# Editing a minibinder against a DUF7253 domain-containing protein

The target is a DUF7253 domain-containing protein, or possibly one domain of it: MARFYGNIGFAESVETGPDVWEDVIVEQPYFGDVLRATRDQSYGENINPNVGVVGNSISIVADDRALNAFHTMRYIKWAGERWLISEFEVQYPRLILRLGGRYNGPTPAA

Its site pairs a short helix (L67 to H71) with a strand (S86 to V90), offering hydrophobic side chains, backbone hydrogen-bonding groups and the acidic E87 and E89.

The starting binder has 63 residues and meets this site mainly through its second and third helices: EPYYKFDSYEEMERALKRVAAKYPLSEEARFFYRMLLRNVRKGAYLPVLEIIFRNFVKFVKKQ

All structures and binding effects described here come from computation, and none has been measured. Edits are always to the binder. Each mutant is made from and compared with the reference, the best design up to that point.

1. I52->F edits a third-helix isoleucine that rests against target F70. Predicted affinity increases, and the mutant becomes the reference. The new ring reaches target L67, F70, F88, V90 and L95, while binder N39 gains packing against target F88. Phenylalanine probably fills a hydrophobic pocket between the target's helix and strand that isoleucine leaves partly empty.

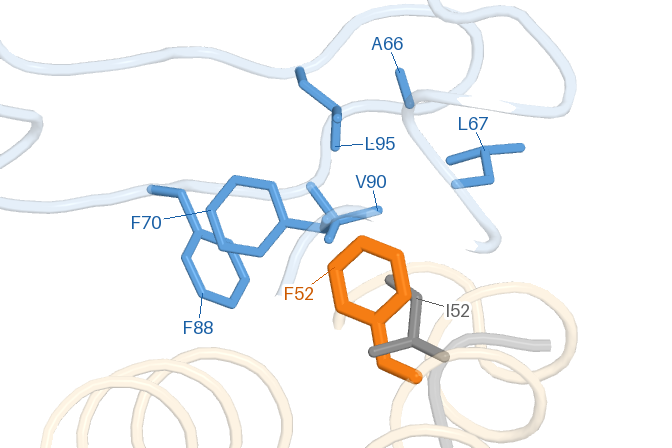
I52->F with the old side chain in gray, the new one in orange, and target residues including L67, F70, F88, V90 and L95 in blue. Only one of the repeated predictions is pictured each time, with dashes for its possible hydrogen bonds; the description keeps to bonds found in a majority of the models.

2. F52->V puts valine in place of the ring touching target L67, F70, F88, V90 and L95. Predicted affinity decreases sharply, so F52 stays. The mutant cannot be placed reliably on the target; valine is presumably too short to fill the pocket.

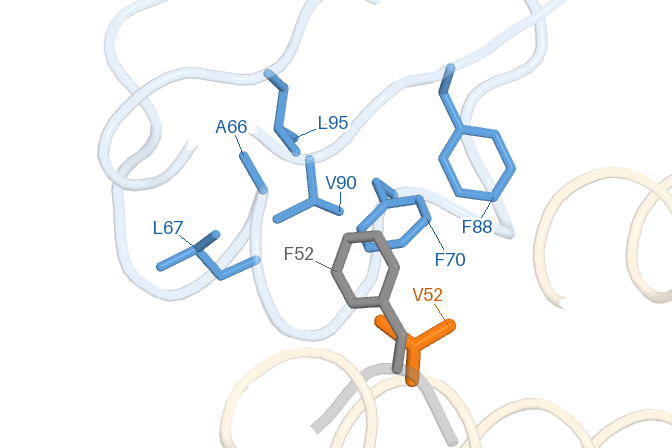
F52->V among target L67, F70, F88, V90 and L95.

3. F52->L exchanges the same pocket ring for leucine. The edit is predicted to weaken binding and is dropped. Leucine still touches target L67 and F88 but loses F70, V90 and L95, and the hydrogen bonds of binder N55 rearrange. Hydrophobic character apparently needs the ring's breadth to span this pocket.

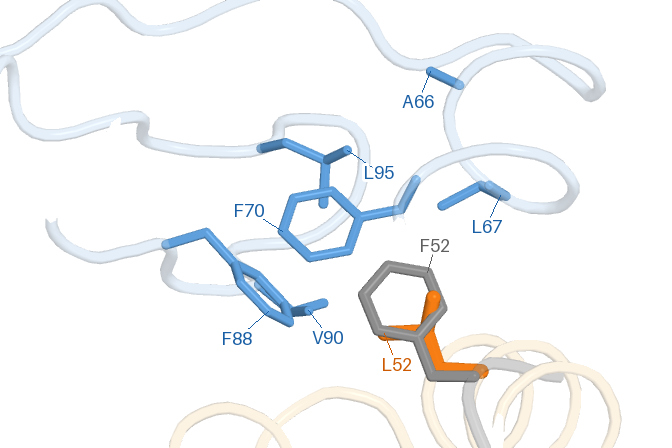
F52->L with target L67, F70, F88, V90 and L95 around it.

4. F59->A removes a third-helix ring that lies against target H71. Predicted affinity is essentially unchanged, and the reference stands. Alanine makes no lasting target contact, while packing elsewhere shifts, with binder V48 picking up target L67. The contact between this ring and the histidine seems to contribute little.

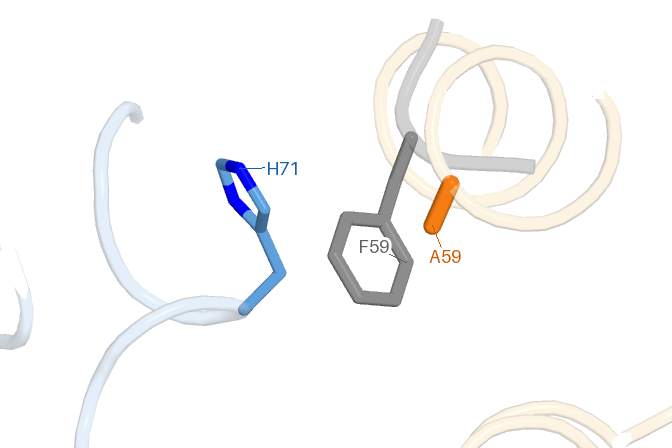
F59->A beside target H71.

5. R38->K changes the second-helix arginine that forms a salt bridge with target E87. Predicted affinity holds about level, so R38 stays. Lysine makes the same bridge, suggesting that either positive side chain serves here.

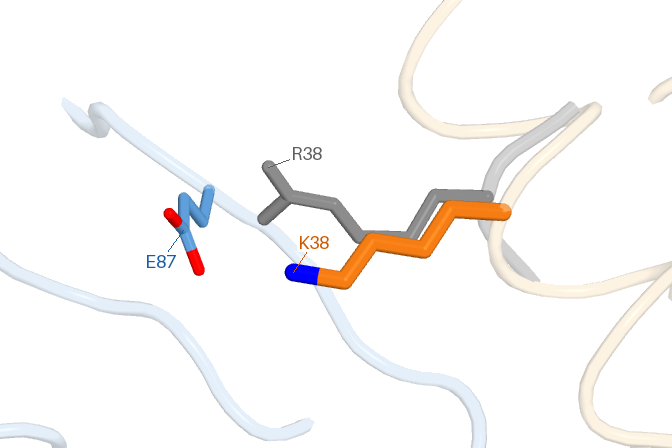
R38->K next to target E87.

6. F52->T places threonine where the ring contacts target L67, F70, F88, V90 and L95. This is predicted to weaken binding greatly and is not kept. No dependable bound model emerges. Small and partly polar, threonine would likely underfill the pocket and bring a hydroxyl into oily surroundings.

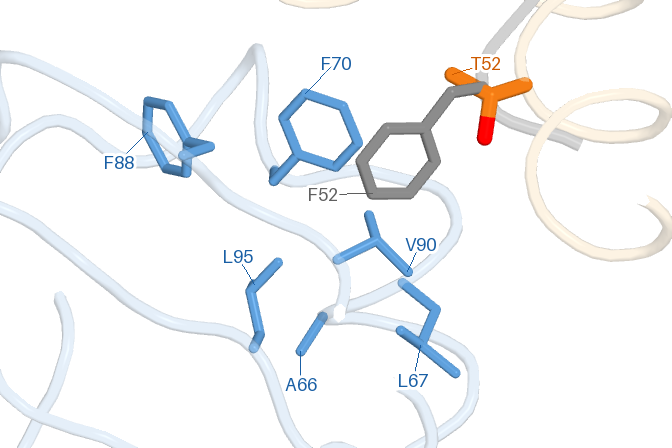
F52->T amid target L67, F70, F88, V90 and L95.

7. L36->R edits a second-helix leucine that only grazes target F88. Predicted affinity decreases steeply, and L36 is retained. The mutant's placement is uncertain, so contacts cannot explain the loss. One possibility is that leucine supports the binder's own packing, in a space that cannot accommodate a long, charged side chain.

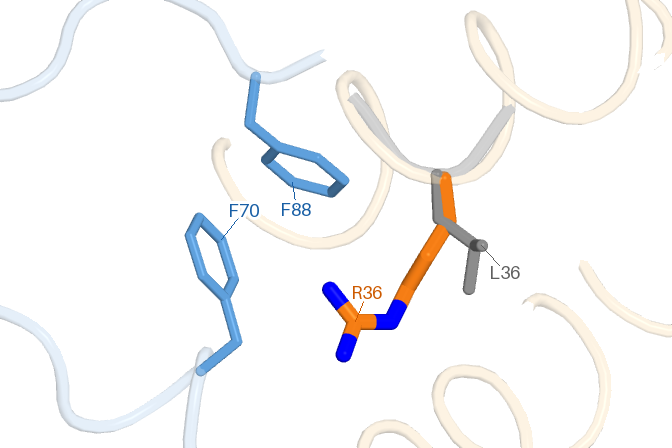
L36->R laid onto the reference's pose, near target F70 and F88.

8. E27->S and M35->N come together in the second helix, where E27 has no stable target contact and M35 lies against target E87 and F88. The pair is predicted to strengthen binding, and both edits enter the reference. S27 also makes no stable contact, while N35 keeps methionine's packing partners and adds a hydrogen bond to the backbone of target F88. That bond is a plausible source of the gain, though neither edit is tested alone.

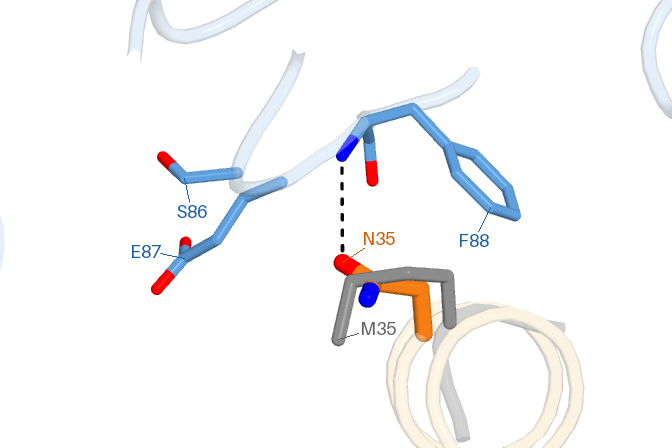
M35->N alongside target S86, E87 and F88.

9. K42->E and I51->Y replace a second-helix lysine salt-bridged to target E89 and a third-helix isoleucine touching target N68. Predicted affinity decreases markedly, and neither edit is kept. Y51 contacts target L67 and N68 and hydrogen-bonds to the latter, but E42 now sets a negative charge beside target E89, and binder V48 loses target L67. Charge repulsion is a likely cause, although the bulky tyrosine may share the blame.

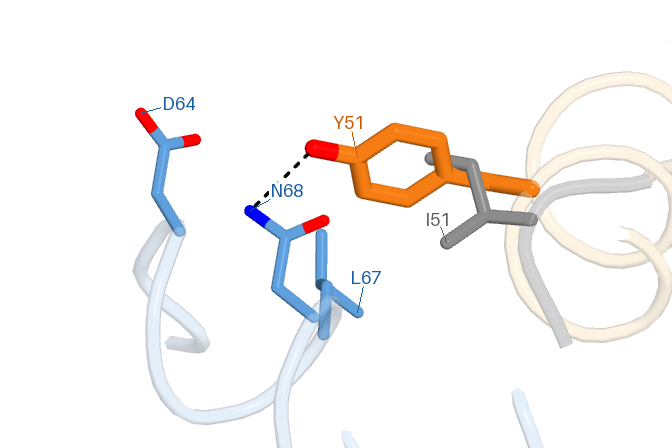
I51->Y near target D64, L67 and N68.

10. F59->L edits a ring that, in the current reference, has no persistent contact with the target. Predicted affinity increases, and L59 is carried forward. Leucine makes no persistent contact either, so the contacts leave this gain unexplained. An indirect effect on the third helix is possible.

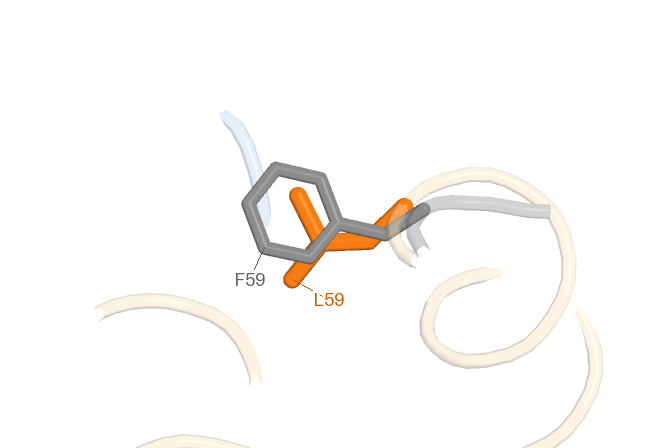
F59->L, with no target residue close enough to be drawn.

11. F31->R and N35->L alter two residues facing the strand. Binder F31 touches target I85, S86 and F88, while N35 touches target E87 and F88 and bonds to the latter's backbone. Together the edits are predicted to weaken binding substantially and are discarded. R31 hydrogen-bonds to the backbone of target I85. L35 keeps the packing but lacks the backbone bond, and binder N39 loses packing against target E89 and V90. A poorer fit along the strand seems likely, but this mutant alone cannot separate the edits.

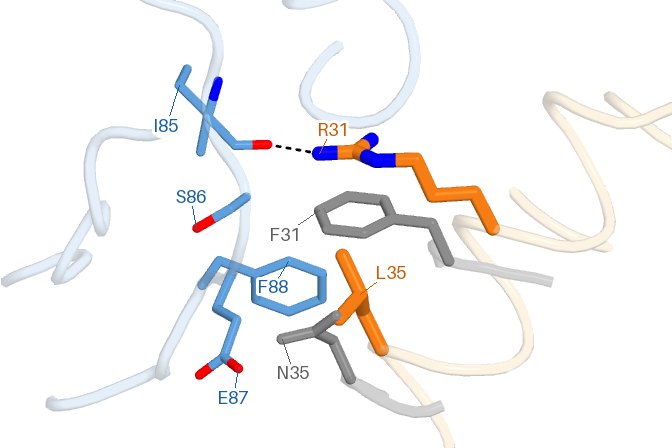
N35->L and F31->R along target I85, S86, E87 and F88.

12. N35->I and N55->T replace two asparagines. The first bonds to the backbone of target F88; the second, in the third helix, bonds to the backbone of target L67 and N68 and touches H71. Predicted affinity decreases greatly, leaving the reference as it is. Both new side chains keep their packing partners but lose the backbone bonds. A salt bridge forms between binder R34 and target E87, while that between binder E28 and target R74 disappears. The missing hydrogen bonds probably matter, though each edit's share is unknown.

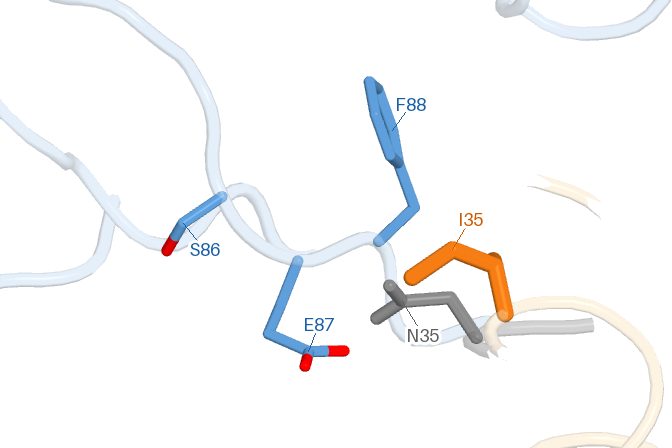
N35->I opposite target S86, E87 and F88.

13. N39->L and A44->V edit residues that both touch target V90. Binder A44 sits in a loop, while N39, in the second helix, also touches target E89 and bonds to the backbone of target F88 and V90. The combination is predicted to weaken binding severely and is set aside. The model gives no trustworthy bound arrangement. Leucine's side chain cannot make those bonds and valine may crowd the loop, so either could be responsible.

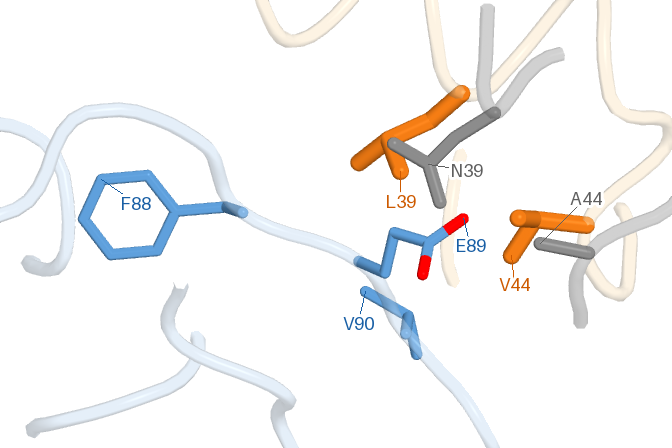
N39->L and A44->V beside target F88, E89 and V90.

14. N39->Y changes only the asparagine that bonds to the backbone of target F88 and V90. Predicted affinity decreases sharply, and N39 stays. How this mutant would sit on the target is unresolved. Tyrosine is probably too large for the space, and it lacks the compact amide that can both donate and accept hydrogen bonds along a strand.

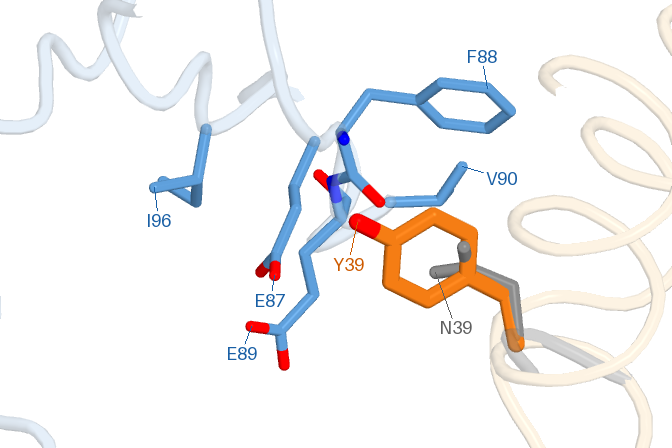
N39->Y laid onto the reference's pose, near target E87, F88, E89, V90 and I96.

15. F31->R, on its own, replaces the ring lying against target I85, S86 and F88. The edit is predicted to strengthen binding and joins the reference. R31 rests against target S86. Elsewhere, binder N39 gains packing with target F88, binder I51 reaches target L67, and binder N55 trades its bond to the backbone of target N68 for one to target H71. Arginine may suit this polar spot and let the binder settle differently. The result also points to N35->L as the harmful edit in mutant 11.

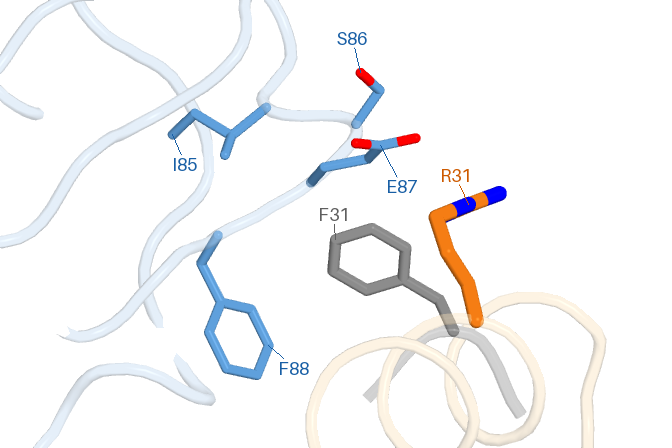
F31->R next to target I85, S86, E87 and F88.

16. R38->K and N39->T change an arginine that now only brushes target E87 and the asparagine bonded to the backbone of target F88 and V90. Predicted affinity decreases, and both edits are dropped. K38 forms a salt bridge with target E87, but T39 merely touches target V90, without either backbone bond. Since R38->K is neutral on an earlier reference, the threonine is the likelier cause.

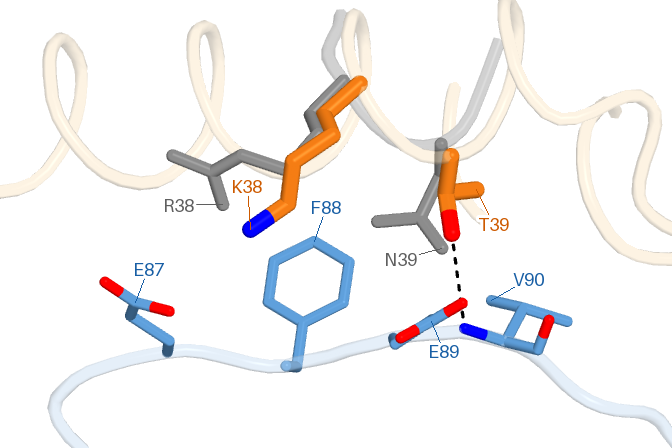
N39->T and R38->K along target E87, F88, E89 and V90.

17. F32->V replaces a second-helix ring in contact with target F70, H71 and F88. It is predicted to weaken binding by a wide margin, so F32 remains. Valine reaches only target F70, and contacts shift along both binder helices. The ring's reach from the target's helix to its strand appears important for seating the binder.

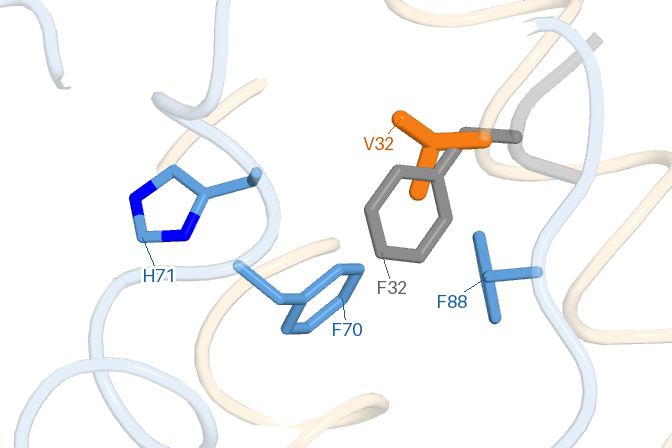
F32->V with target F70, H71 and F88.

18. N35->Y edits the asparagine that touches target E87 and F88 and bonds to the F88 backbone. Predicted affinity decreases steeply, and the reference keeps N35. Tyrosine lies across target S86, E87 and F88 and bonds to the backbone of S86 instead. Like leucine and isoleucine here, it lacks the bond to target F88, which suggests that this particular bond matters more than wider contact.

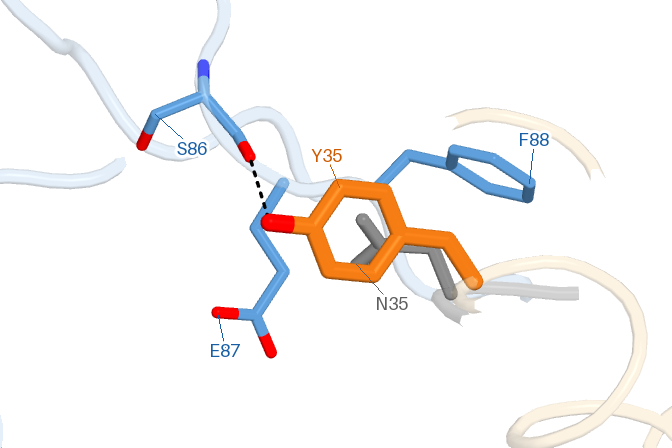
N35->Y beside target S86, E87 and F88.

19. L49->H replaces a third-helix leucine resting against target V90. The mutant's predicted affinity decreases greatly, and the edit is not kept. Histidine hardly reaches target V90, and in the binder's loop A44 loses target V90 and Y45 loses target Y92. A polar ring probably disturbs the hydrophobic cluster that holds this loop against the target.

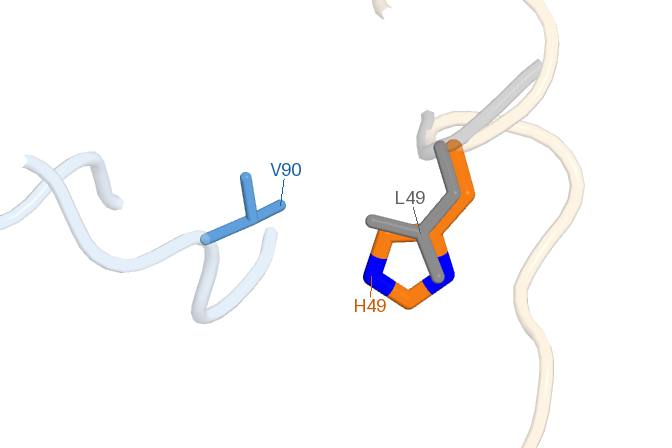
L49->H near target V90.

The best design overall is mutant 15, which carries E27->S, F31->R, M35->N, I52->F and F59->L. Its predicted affinity is far higher than that of the starting binder, and its interface is modelled with confidence.

Its sequence is: EPYYKFDSYEEMERALKRVAAKYPLSSEARRFYRNLLRNVRKGAYLPVLEIFFRNFVKLVKKQ

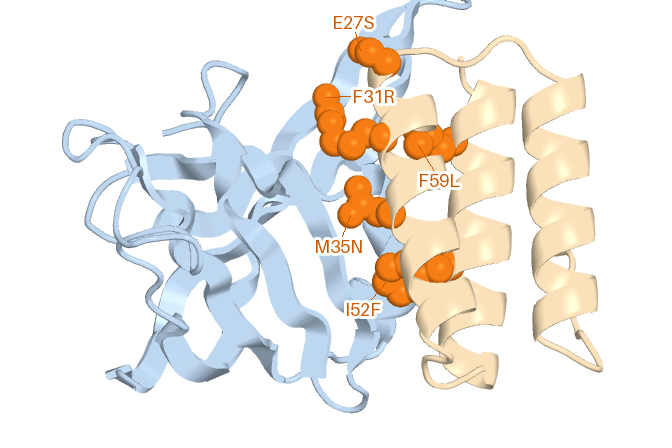
The whole final complex, with the target in pale blue, the binder in pale orange and the side chains that differ from the start as orange spheres.

Against this target, the predictions favor aromatic packing between its helix and strand, combined with hydrogen bonds to its backbone. Phenylalanine is preferred at binder position 52, against target L67, F70, F88 and L95, and at position 32, against target F70, H71 and F88. Asparagines are preferred at binder positions 35 and 39, where their amides meet the backbone of target F88 and, for N39, V90 as well. Leucines at binder positions 36 and 49 appear to support this core. Binder N55 facing the target's helix and a positive residue at 42 facing target E89 also look favorable, though that evidence comes only from paired edits.

The margins allow more variety: the predictions favor arginine over phenylalanine at binder position 31, accept arginine or lysine at 38, and prefer leucine at 59 for no evident contact reason. They argue against shrinking the rings at 32 and 52, replacing the backbone-binding asparagines with hydrophobic, branched or bulky residues, putting a charged or polar side chain at 36 or 49, and probably against placing an acid beside target E89.